Interviewer: What surface of the target does the binder cover?

Designer: The target is a class I SAM-dependent DNA methyltransferase from Gammaproteobacteria. The binder, a nanobody, lies across a patch of helices and loops where hydrophobic and polar side chains mix. Every structure and binding outcome here is a model's prediction, not a measurement.

Interviewer: The target sequence is: MTSPLKRKHELSVMNVFISRLKKAAEGKGKRFIGVPLDGQDAWLGADCFMTEGSRFAIAEFKYEESDIRSEKKKRRRLAMCKALRGDMTRLSEHLACHLIAWSIPDEKRTIVLNGYAHEVCNAQIWGEQNGLDDKAYPDPRYEDQLFIDEFLSGNMGLTFEDFEAYISWLSDFEDSGTGSIELLIENPNEDAIGALEFTSLGKLKVWMDNNPPRPTPPRSSSSSGPSFGP

The starting nanobody is: QVQLVESGGGLVQAGGSLRLSCAASGRIPSNYVLGWFRQAPGKERDIVAAIAYIFDTTYYADSVKGRFTISRDNAKNTVYLQMNSLKPEDTAVYYCNALVSLGGGRYRVVSWGQGTQVTVSS

Co-folded model of the target and the binder:
């Protein structure tokens, strides 16, 4: 019998997950960028931005499932929940790119992920008077390896254009609707030391286009998204 | 794998109403969307309506907006299509389906029912 840890180690959960995803992405010859959103998490509803080059996502991290309740303190996220109710397009975008993750206190401390709205946009978090569903939608909850496989296969995350549109929509819950993601990343150039700064997604994208990755031997890539229907 | 069984089709006069039901067997992941497609004689299958598990968010094809209503009963694992003010052009085989999101507002059908015939006579 071991006593549980006494602290909420949510940043460690994030670091473990991001490290696993980075290793997997680089093993497939992809350049992975995964960084904290430092101080931007209030309007974004996420702690971390991540991309493998063609797919983009943001994720909120908690130590354990019970810590998801702390989202009730963030009024802007309630407004987002209500806005998703009437909009199947935004709901599709949200569930593809806007995630919440936590660890399970099992032998391996498994990390699981779900769409943010599936876990947060319900009456157990916000109370019955907000017109939300009664309970979370825990199915599907992805174990981290399955999520990583799906993300790197192009079945999760949004393309840049769709992601930029989603982030712009999400910024409408800020006053004046002028939010832009700021990013500080490690310079991936093997000849450089230091960090790169981006004041917007657009500037990151321009930099990525002008600085194609130099992976261990390139692998065949796959991507595509069929339209609504068979 | 989820199995879908439609019922409630039949012959009805223009202006009439029908209610289709689709019972699902097996577990349906909550990130799936349930819906209806239809295939008129000699035509492709077209989306009619869809409903997401979360929030009961709905979608309707323009040709049926205001006349058809999709709904579901979670306890019975059943989705319904209430069809009012029916027109001869609504004549088709109606298929219940499950869809998975591909991101960016795109969905793909991952399971089809057997279909139920709706015939609207003038």
């Amino acid at each position: 019998m071991t006593s549980p840890l006494k602290r909420k180690h949510e940043l460690s959960v994030m670091n473990v997950f991001i490290s696993r995803l980075k290793k997997a992405a680089e093993g497939k010859g992809k350049r992975f960028i995964g960084v904290p959103l430092d101080g931007q998490d209030a309007w974004l509803g996420a702690d971390c931005f991540m991309t493998e080059g063609s797919r983009f996502a943001i994720a909120e991290f908690k130590y354990e499932e019970s810590d998801i309740r702390s989202e009730k303190k963030k009024r802007r996220r309630l407004a987002m929940c209500k806005a998703l109710r009437g909009d199947m397009t935004r709901l599709s975008e949200h569930l593809a790119c806007h995630l919440i993750a936590w660890s399970i206190p099992d032998e391996k401390r498994t990390i699981v992920l779900n769409g943010y709205a599936h876990e947060v946009c319900n009456a157990q978090i916000w109370g019955e008077q907000n017109g939300l569903d009664d309970k979370a939608y825990p199915d599907p909850r992805y174990e981290d390896q399955l999520f990583i496989d799906e993300f790197l296969s192009g079945n999760m995350g949004l393309t840049f254009e769709d992601f930029e549109a989603y982030i712009s929509w999400l910024s409408d819950f800020e006053d004046s609707g002028t939010g832009s993601i700021e990013l500080l990343i490690e310079n991936p150039n093997e000849d450089a030391i230091g960090a790169l700064e981006f004041t917007s997604l657009g500037k990151l994208k321009v930099w990525m286009d002008n600085n194609p990755p130099r992976p261990t031997p390139p692998r065949s890539s796959s991507s595509s998204g069929p339209s609504f229907g068979p | 794998q989820v199995q879908l069984v439609e019922s409630g089709g039949g012959l009805v006069q223009a202006g009439g109403s029908l209610r289709l039901s689709c019972a699902a067997s097996g577990r349906i992941p909550s990130n799936y969307v349930l819906g209806w497609f239809r295939q008129a004689p000699g035509k492709e299958r077209d989306i009619v309506a869809a409903i997401a598990y979360i929030f009961d968010t709905t979608y309707y094809a323009d040709s049926v907006k205001g006349r058809f209503t999709i709904s579901r009963d979670n306890a019975k694992n059943t989705v319904y299509l209430q069809m009012n003010s029916l027109k001869p052009e609504d004549t088709a085989v109606y298929y219940c389906n499950a869809l998975v999101s591909l991101g960016g507002g795109r969905y793909r059908v991952v399971s089809w029912g057997q279909g139920t015939q709706v015939t609207v006579s003038s």

How does it sit?

Designer: Numbering runs sequentially along each chain, without an antibody scheme. The binder's CDR1 meets target Y137, its CDR2 lies against target L84, R85, L91 and H118, and its CDR3 reaches target M88, S92 and the C-terminal tail. Each swap is made on the best design so far and compared with it.

Interviewer: What happens with I28->V in CDR1?

Designer: Predicted affinity is about the same. Isoleucine only grazes target D139 and the smaller valine has no lasting contact, so there seems little to lose. I28 stays.

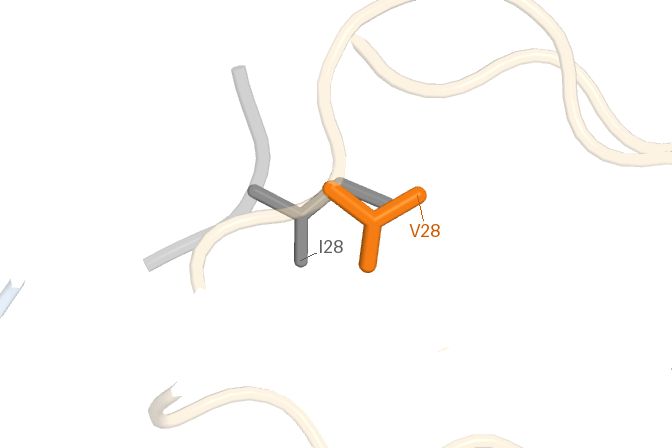
I28->V, with no target residue near enough to draw; close-ups show the old side chain gray, the new one orange and target residues blue. Here and below, any dashes link polar atoms that lie close in one sampled model; a bond that most other predictions lack is treated as absent in the text.

Interviewer: And F55->Y in CDR2?

Designer: It is predicted to impair binding, so F55 stays. Phenylalanine nestles among target L84, R85, L91 and C121. Tyrosine hydrogen-bonds to the C121 backbone and reaches L132 but leaves L91, suggesting that the added hydroxyl disturbs a hydrophobic fit.

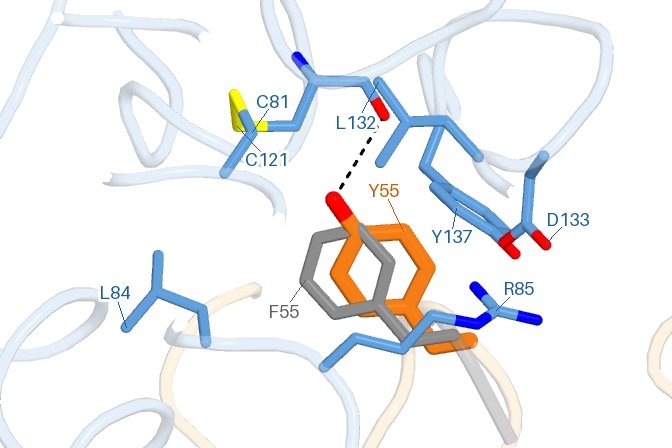
F55->Y with target L84, R85, C121 and L132.

Interviewer: What about Y53->H, in the same loop?

Designer: The model sees no real change. Tyrosine's backbone hydrogen bond to target Y137 gives way to a glancing contact, so that bond appears dispensable. Y53 remains.

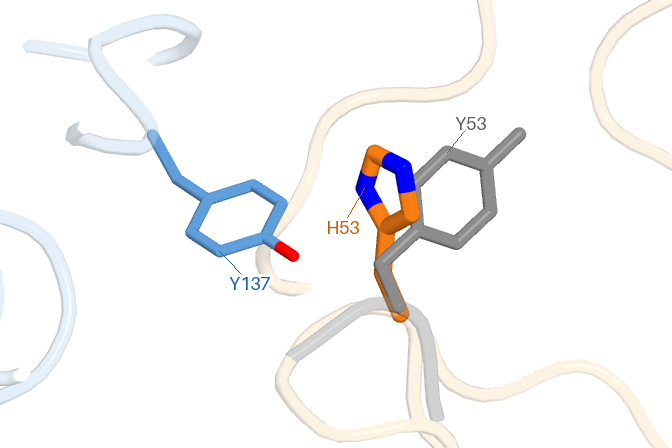
Y53->H with target Y137.

Interviewer: And its neighbor, I54->F?

Designer: Predicted affinity falls, and I54 stays. Both side chains touch target L91, A117, H118 and Y137, but binder F55 loses its L91 contact and its backbone bond to target D133. The bulkier ring may crowd its neighbor.

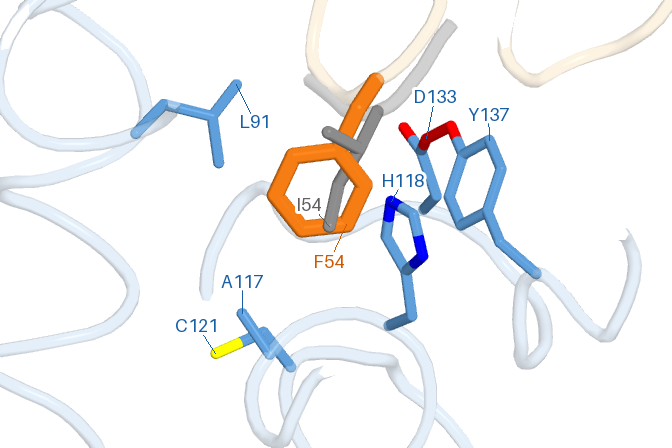
I54->F with target L91, A117, H118 and Y137.

Interviewer: How does R106->K fare in CDR3?

Designer: Binding is predicted to be essentially unchanged. Arginine forms a salt bridge with target D162, whereas lysine, though still positive, merely brushes D162 and S92. The bridge seems to contribute little. R106 remains.

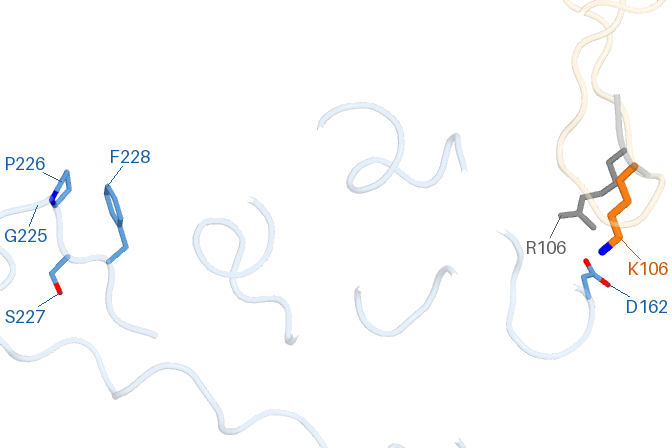
R106->K with target D162, P226 and F228.

Interviewer: What does G104->S do nearby?

Designer: Predicted affinity holds level, so glycine stays. Serine turns faint contacts into hydrogen bonds with target E93 and D162. Such bonds may only repay the cost of displacing water from those acidic groups.

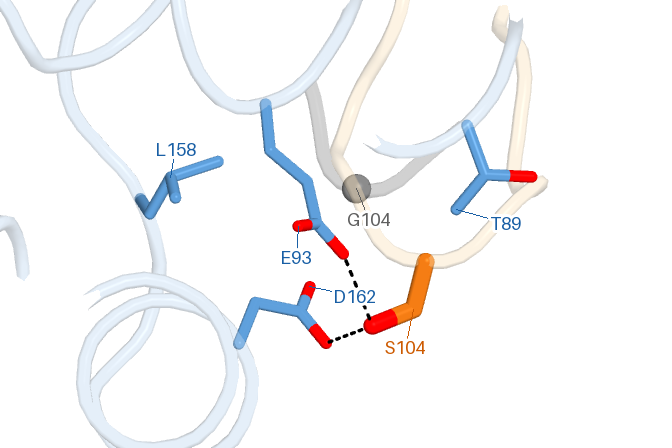
G104->S with target E93 and D162.

Interviewer: And P29->H in CDR1?

Designer: By the model, it is about as likely to bind. Proline skims target D139, while histidine bonds to that residue's backbone and rests against P140. The extra contact brings no evident benefit, and P29 stays.

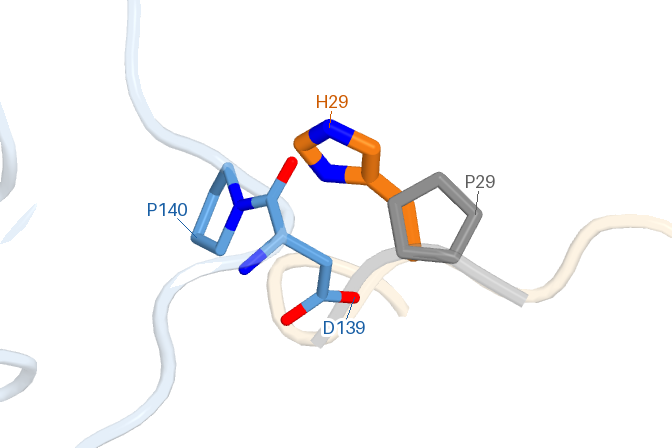
P29->H with target D139 and P140.

Interviewer: What about T57->D in CDR2?

Designer: Predicted affinity rises, making this the best design so far. Threonine bonds to the backbone of target R85 and touches R85 and M88. Aspartate bonds to the G86 backbone instead and lies against M88 and L91. Meanwhile binder P29 gains target E150, and binder S30 gains N114 and the G115 backbone. A carboxylate is a good acceptor for backbone amides, so this new anchor may seat the loops better.

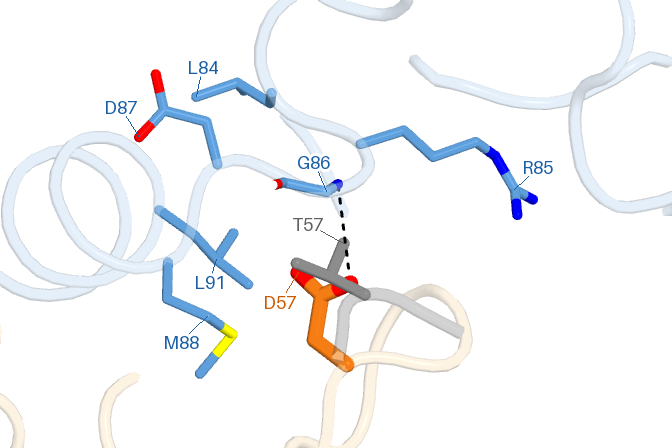
T57->D with target R85, G86, M88 and L91.

Interviewer: With D57 in place, what does I54->Y do?

Designer: The design is far less likely to bind, by the model, and I54 stays. Tyrosine leaves target L91, A117 and H118 to lie along Y137, D139 and P140. The whole binder shifts, and its F55 loses target L84. As with phenylalanine, the ring probably fits poorly here.

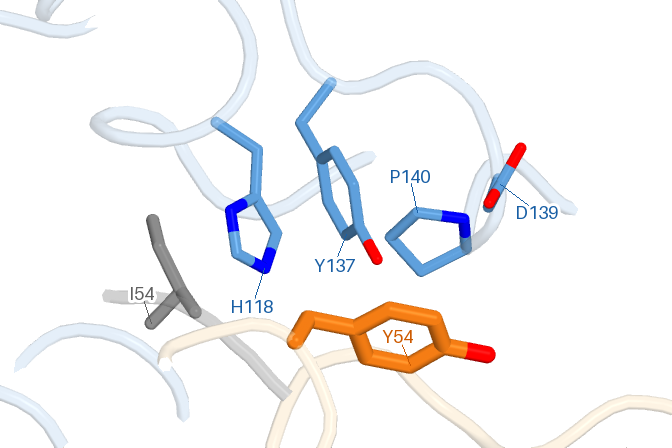
I54->Y with target H118, Y137, D139 and P140, the old binder overlaid on the new pose.

Interviewer: And I28->M in CDR1?

Designer: It is predicted to improve binding and joins D57 in the best design so far. Isoleucine now skims target P140 and Y142, and the more flexible methionine just as lightly touches P140 and L146. Binder D57 settles against target G86, but the contacts don't really explain the gain.

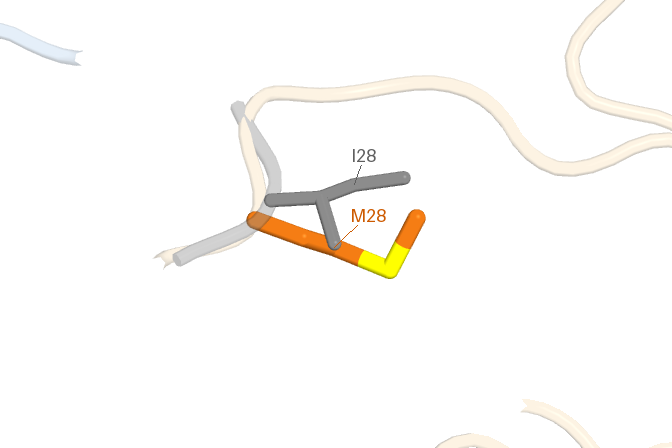
I28->M, with no target residue near enough to draw.

Interviewer: How about V110->L in CDR3?

Designer: Predicted affinity falls, so V110 stays. Valine has no persistent target contact. The longer leucine reaches target N155, but binder Y107 loses its hydrogen bond to the target M88 backbone, perhaps because the loop is nudged aside.

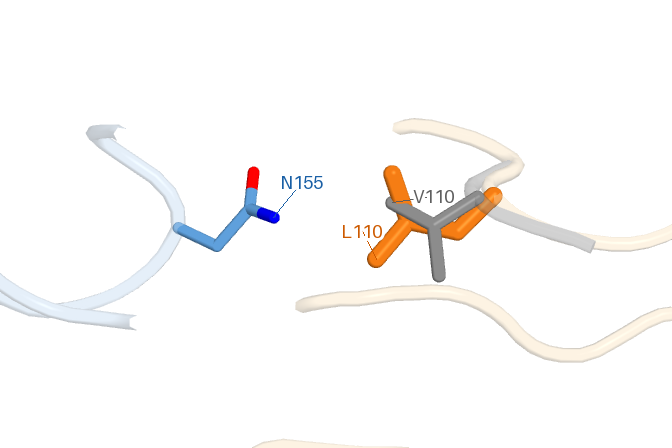
V110->L with target N155.

Interviewer: What happens with F55->L in CDR2?

Designer: By the model, it is less likely to bind, and F55 remains. Leucine keeps target L84 and R85 but loses L91 and C121, and binder Y107 comes away from target M88. Leucine is hydrophobic, yet apparently cannot fill the space as the flat ring does.

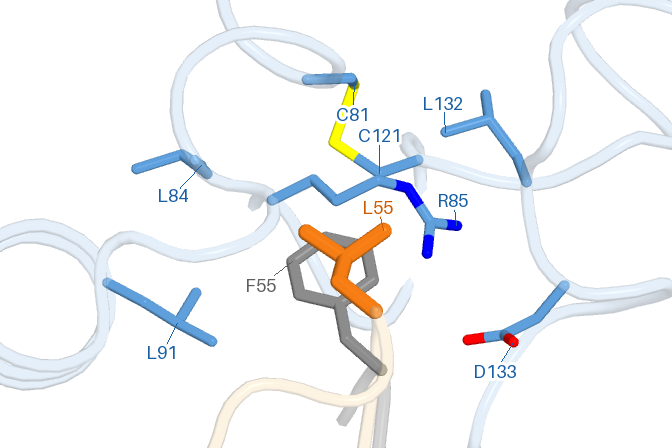
F55->L with target L84, R85, L91 and C121.

Interviewer: And F55->I?

Designer: Predicted affinity falls sharply, so phenylalanine stays. Isoleucine gives up target L84, R85, L91 and C121 and only grazes Y137, while binder I54 loses target A117. Branching close to the backbone may keep it out of the pocket altogether.

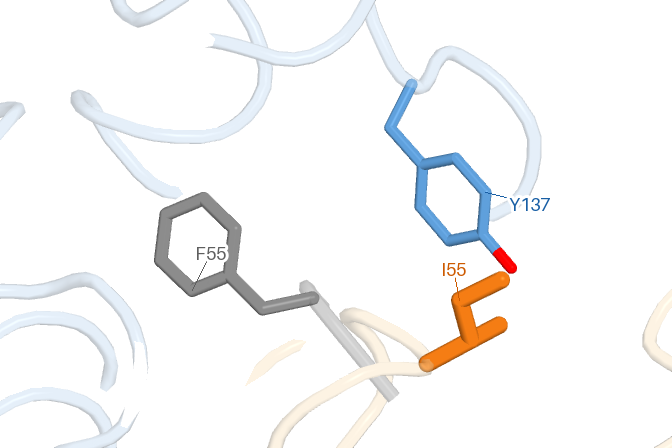
F55->I with target Y137, the old binder overlaid on the new pose.

Interviewer: What about I54->S?

Designer: Predicted binding hardly moves, and I54 remains. Serine loses target L91 and A117 but still touches H118 and Y137, adding a hydrogen bond to H118. That bond may offset the lost hydrophobic contact.

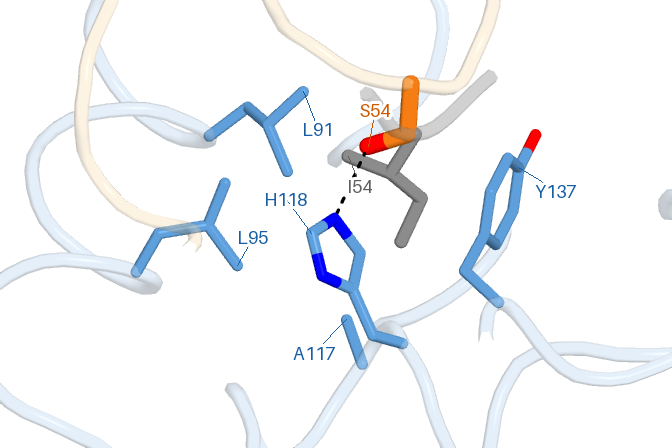
I54->S with target L91, A117, H118 and Y137.

Interviewer: And I54->L?

Designer: The model rates it about equally likely to bind, so isoleucine stays. Leucine, the same size, meets the same target residues: L91, A117, H118 and Y137. This position seems to tolerate different shapes and polarity while resisting aromatic bulk.

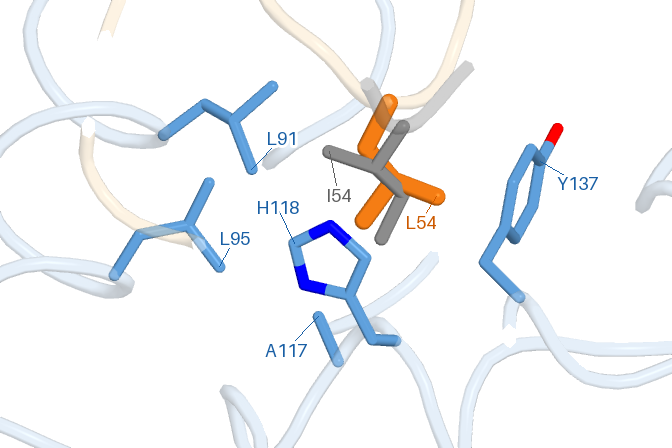
I54->L with target L91, A117, H118 and Y137.

Interviewer: What does S101->A do in CDR3?

Designer: The swap is predicted to improve binding and is kept. Serine bonds to the backbone of target S92 and touches S92 and L95. Alanine drops the bond but still touches both, and binder G103 gains a backbone-to-backbone bond with S92. Removing the hydroxyl may let the loop settle more comfortably against this helix.

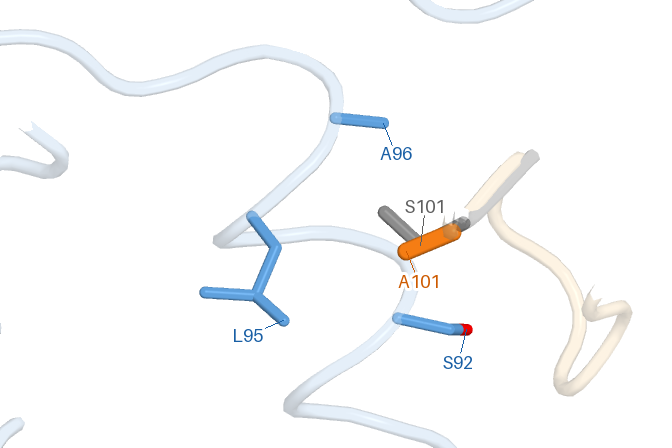
S101->A with target S92, L95 and A96.

Interviewer: Which design is best overall?

Designer: The one carrying I28->M/T57->D/S101->A. Its predicted affinity is far above that of the start, and the model is confident of its interface.

Its sequence is: QVQLVESGGGLVQAGGSLRLSCAASGRMPSNYVLGWFRQAPGKERDIVAAIAYIFDDTYYADSVKGRFTISRDNAKNTVYLQMNSLKPEDTAVYYCNALVALGGGRYRVVSWGQGTQVTVSS

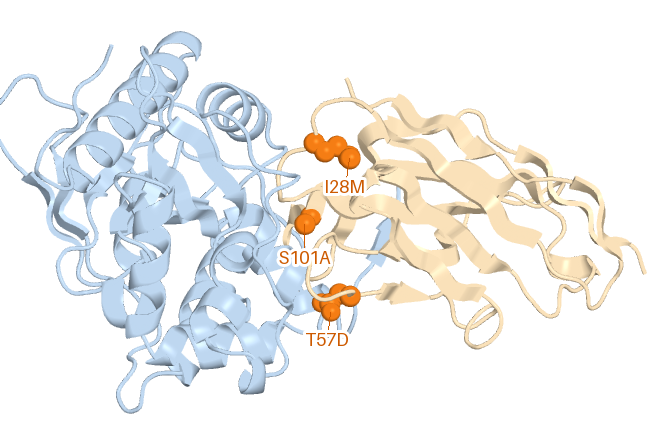
The final complex, target pale blue and binder pale orange, with the side chains that differ from the start as orange spheres.

Interviewer: So what does this target want from a binder?

Designer: The predictions favor phenylalanine at binder position 55, set among target L84, R85, L91 and C121. Beside it, they favor a modest side chain at 54, facing target H118, and aspartate at 57, bonding to the target G86 backbone. In CDR3 they favor small, nonpolar alanine at 101 against target S92 and L95, with binder G103, G105 and Y107 also bonding to S92. In CDR1, methionine at 28 is favored for unclear reasons, and binder residues 29 to 32 spread over target N114, Y142, E150 and M156, though 30 to 32 are untested.

The predictions argue against aromatic rings at 54, tyrosine, leucine or isoleucine at 55, and leucine at 110. Extra hydrogen bonds from 29 or 104 bring no predicted gain, which suggests that preserving the fit around target M88, L91 and S92 matters more than adding contacts.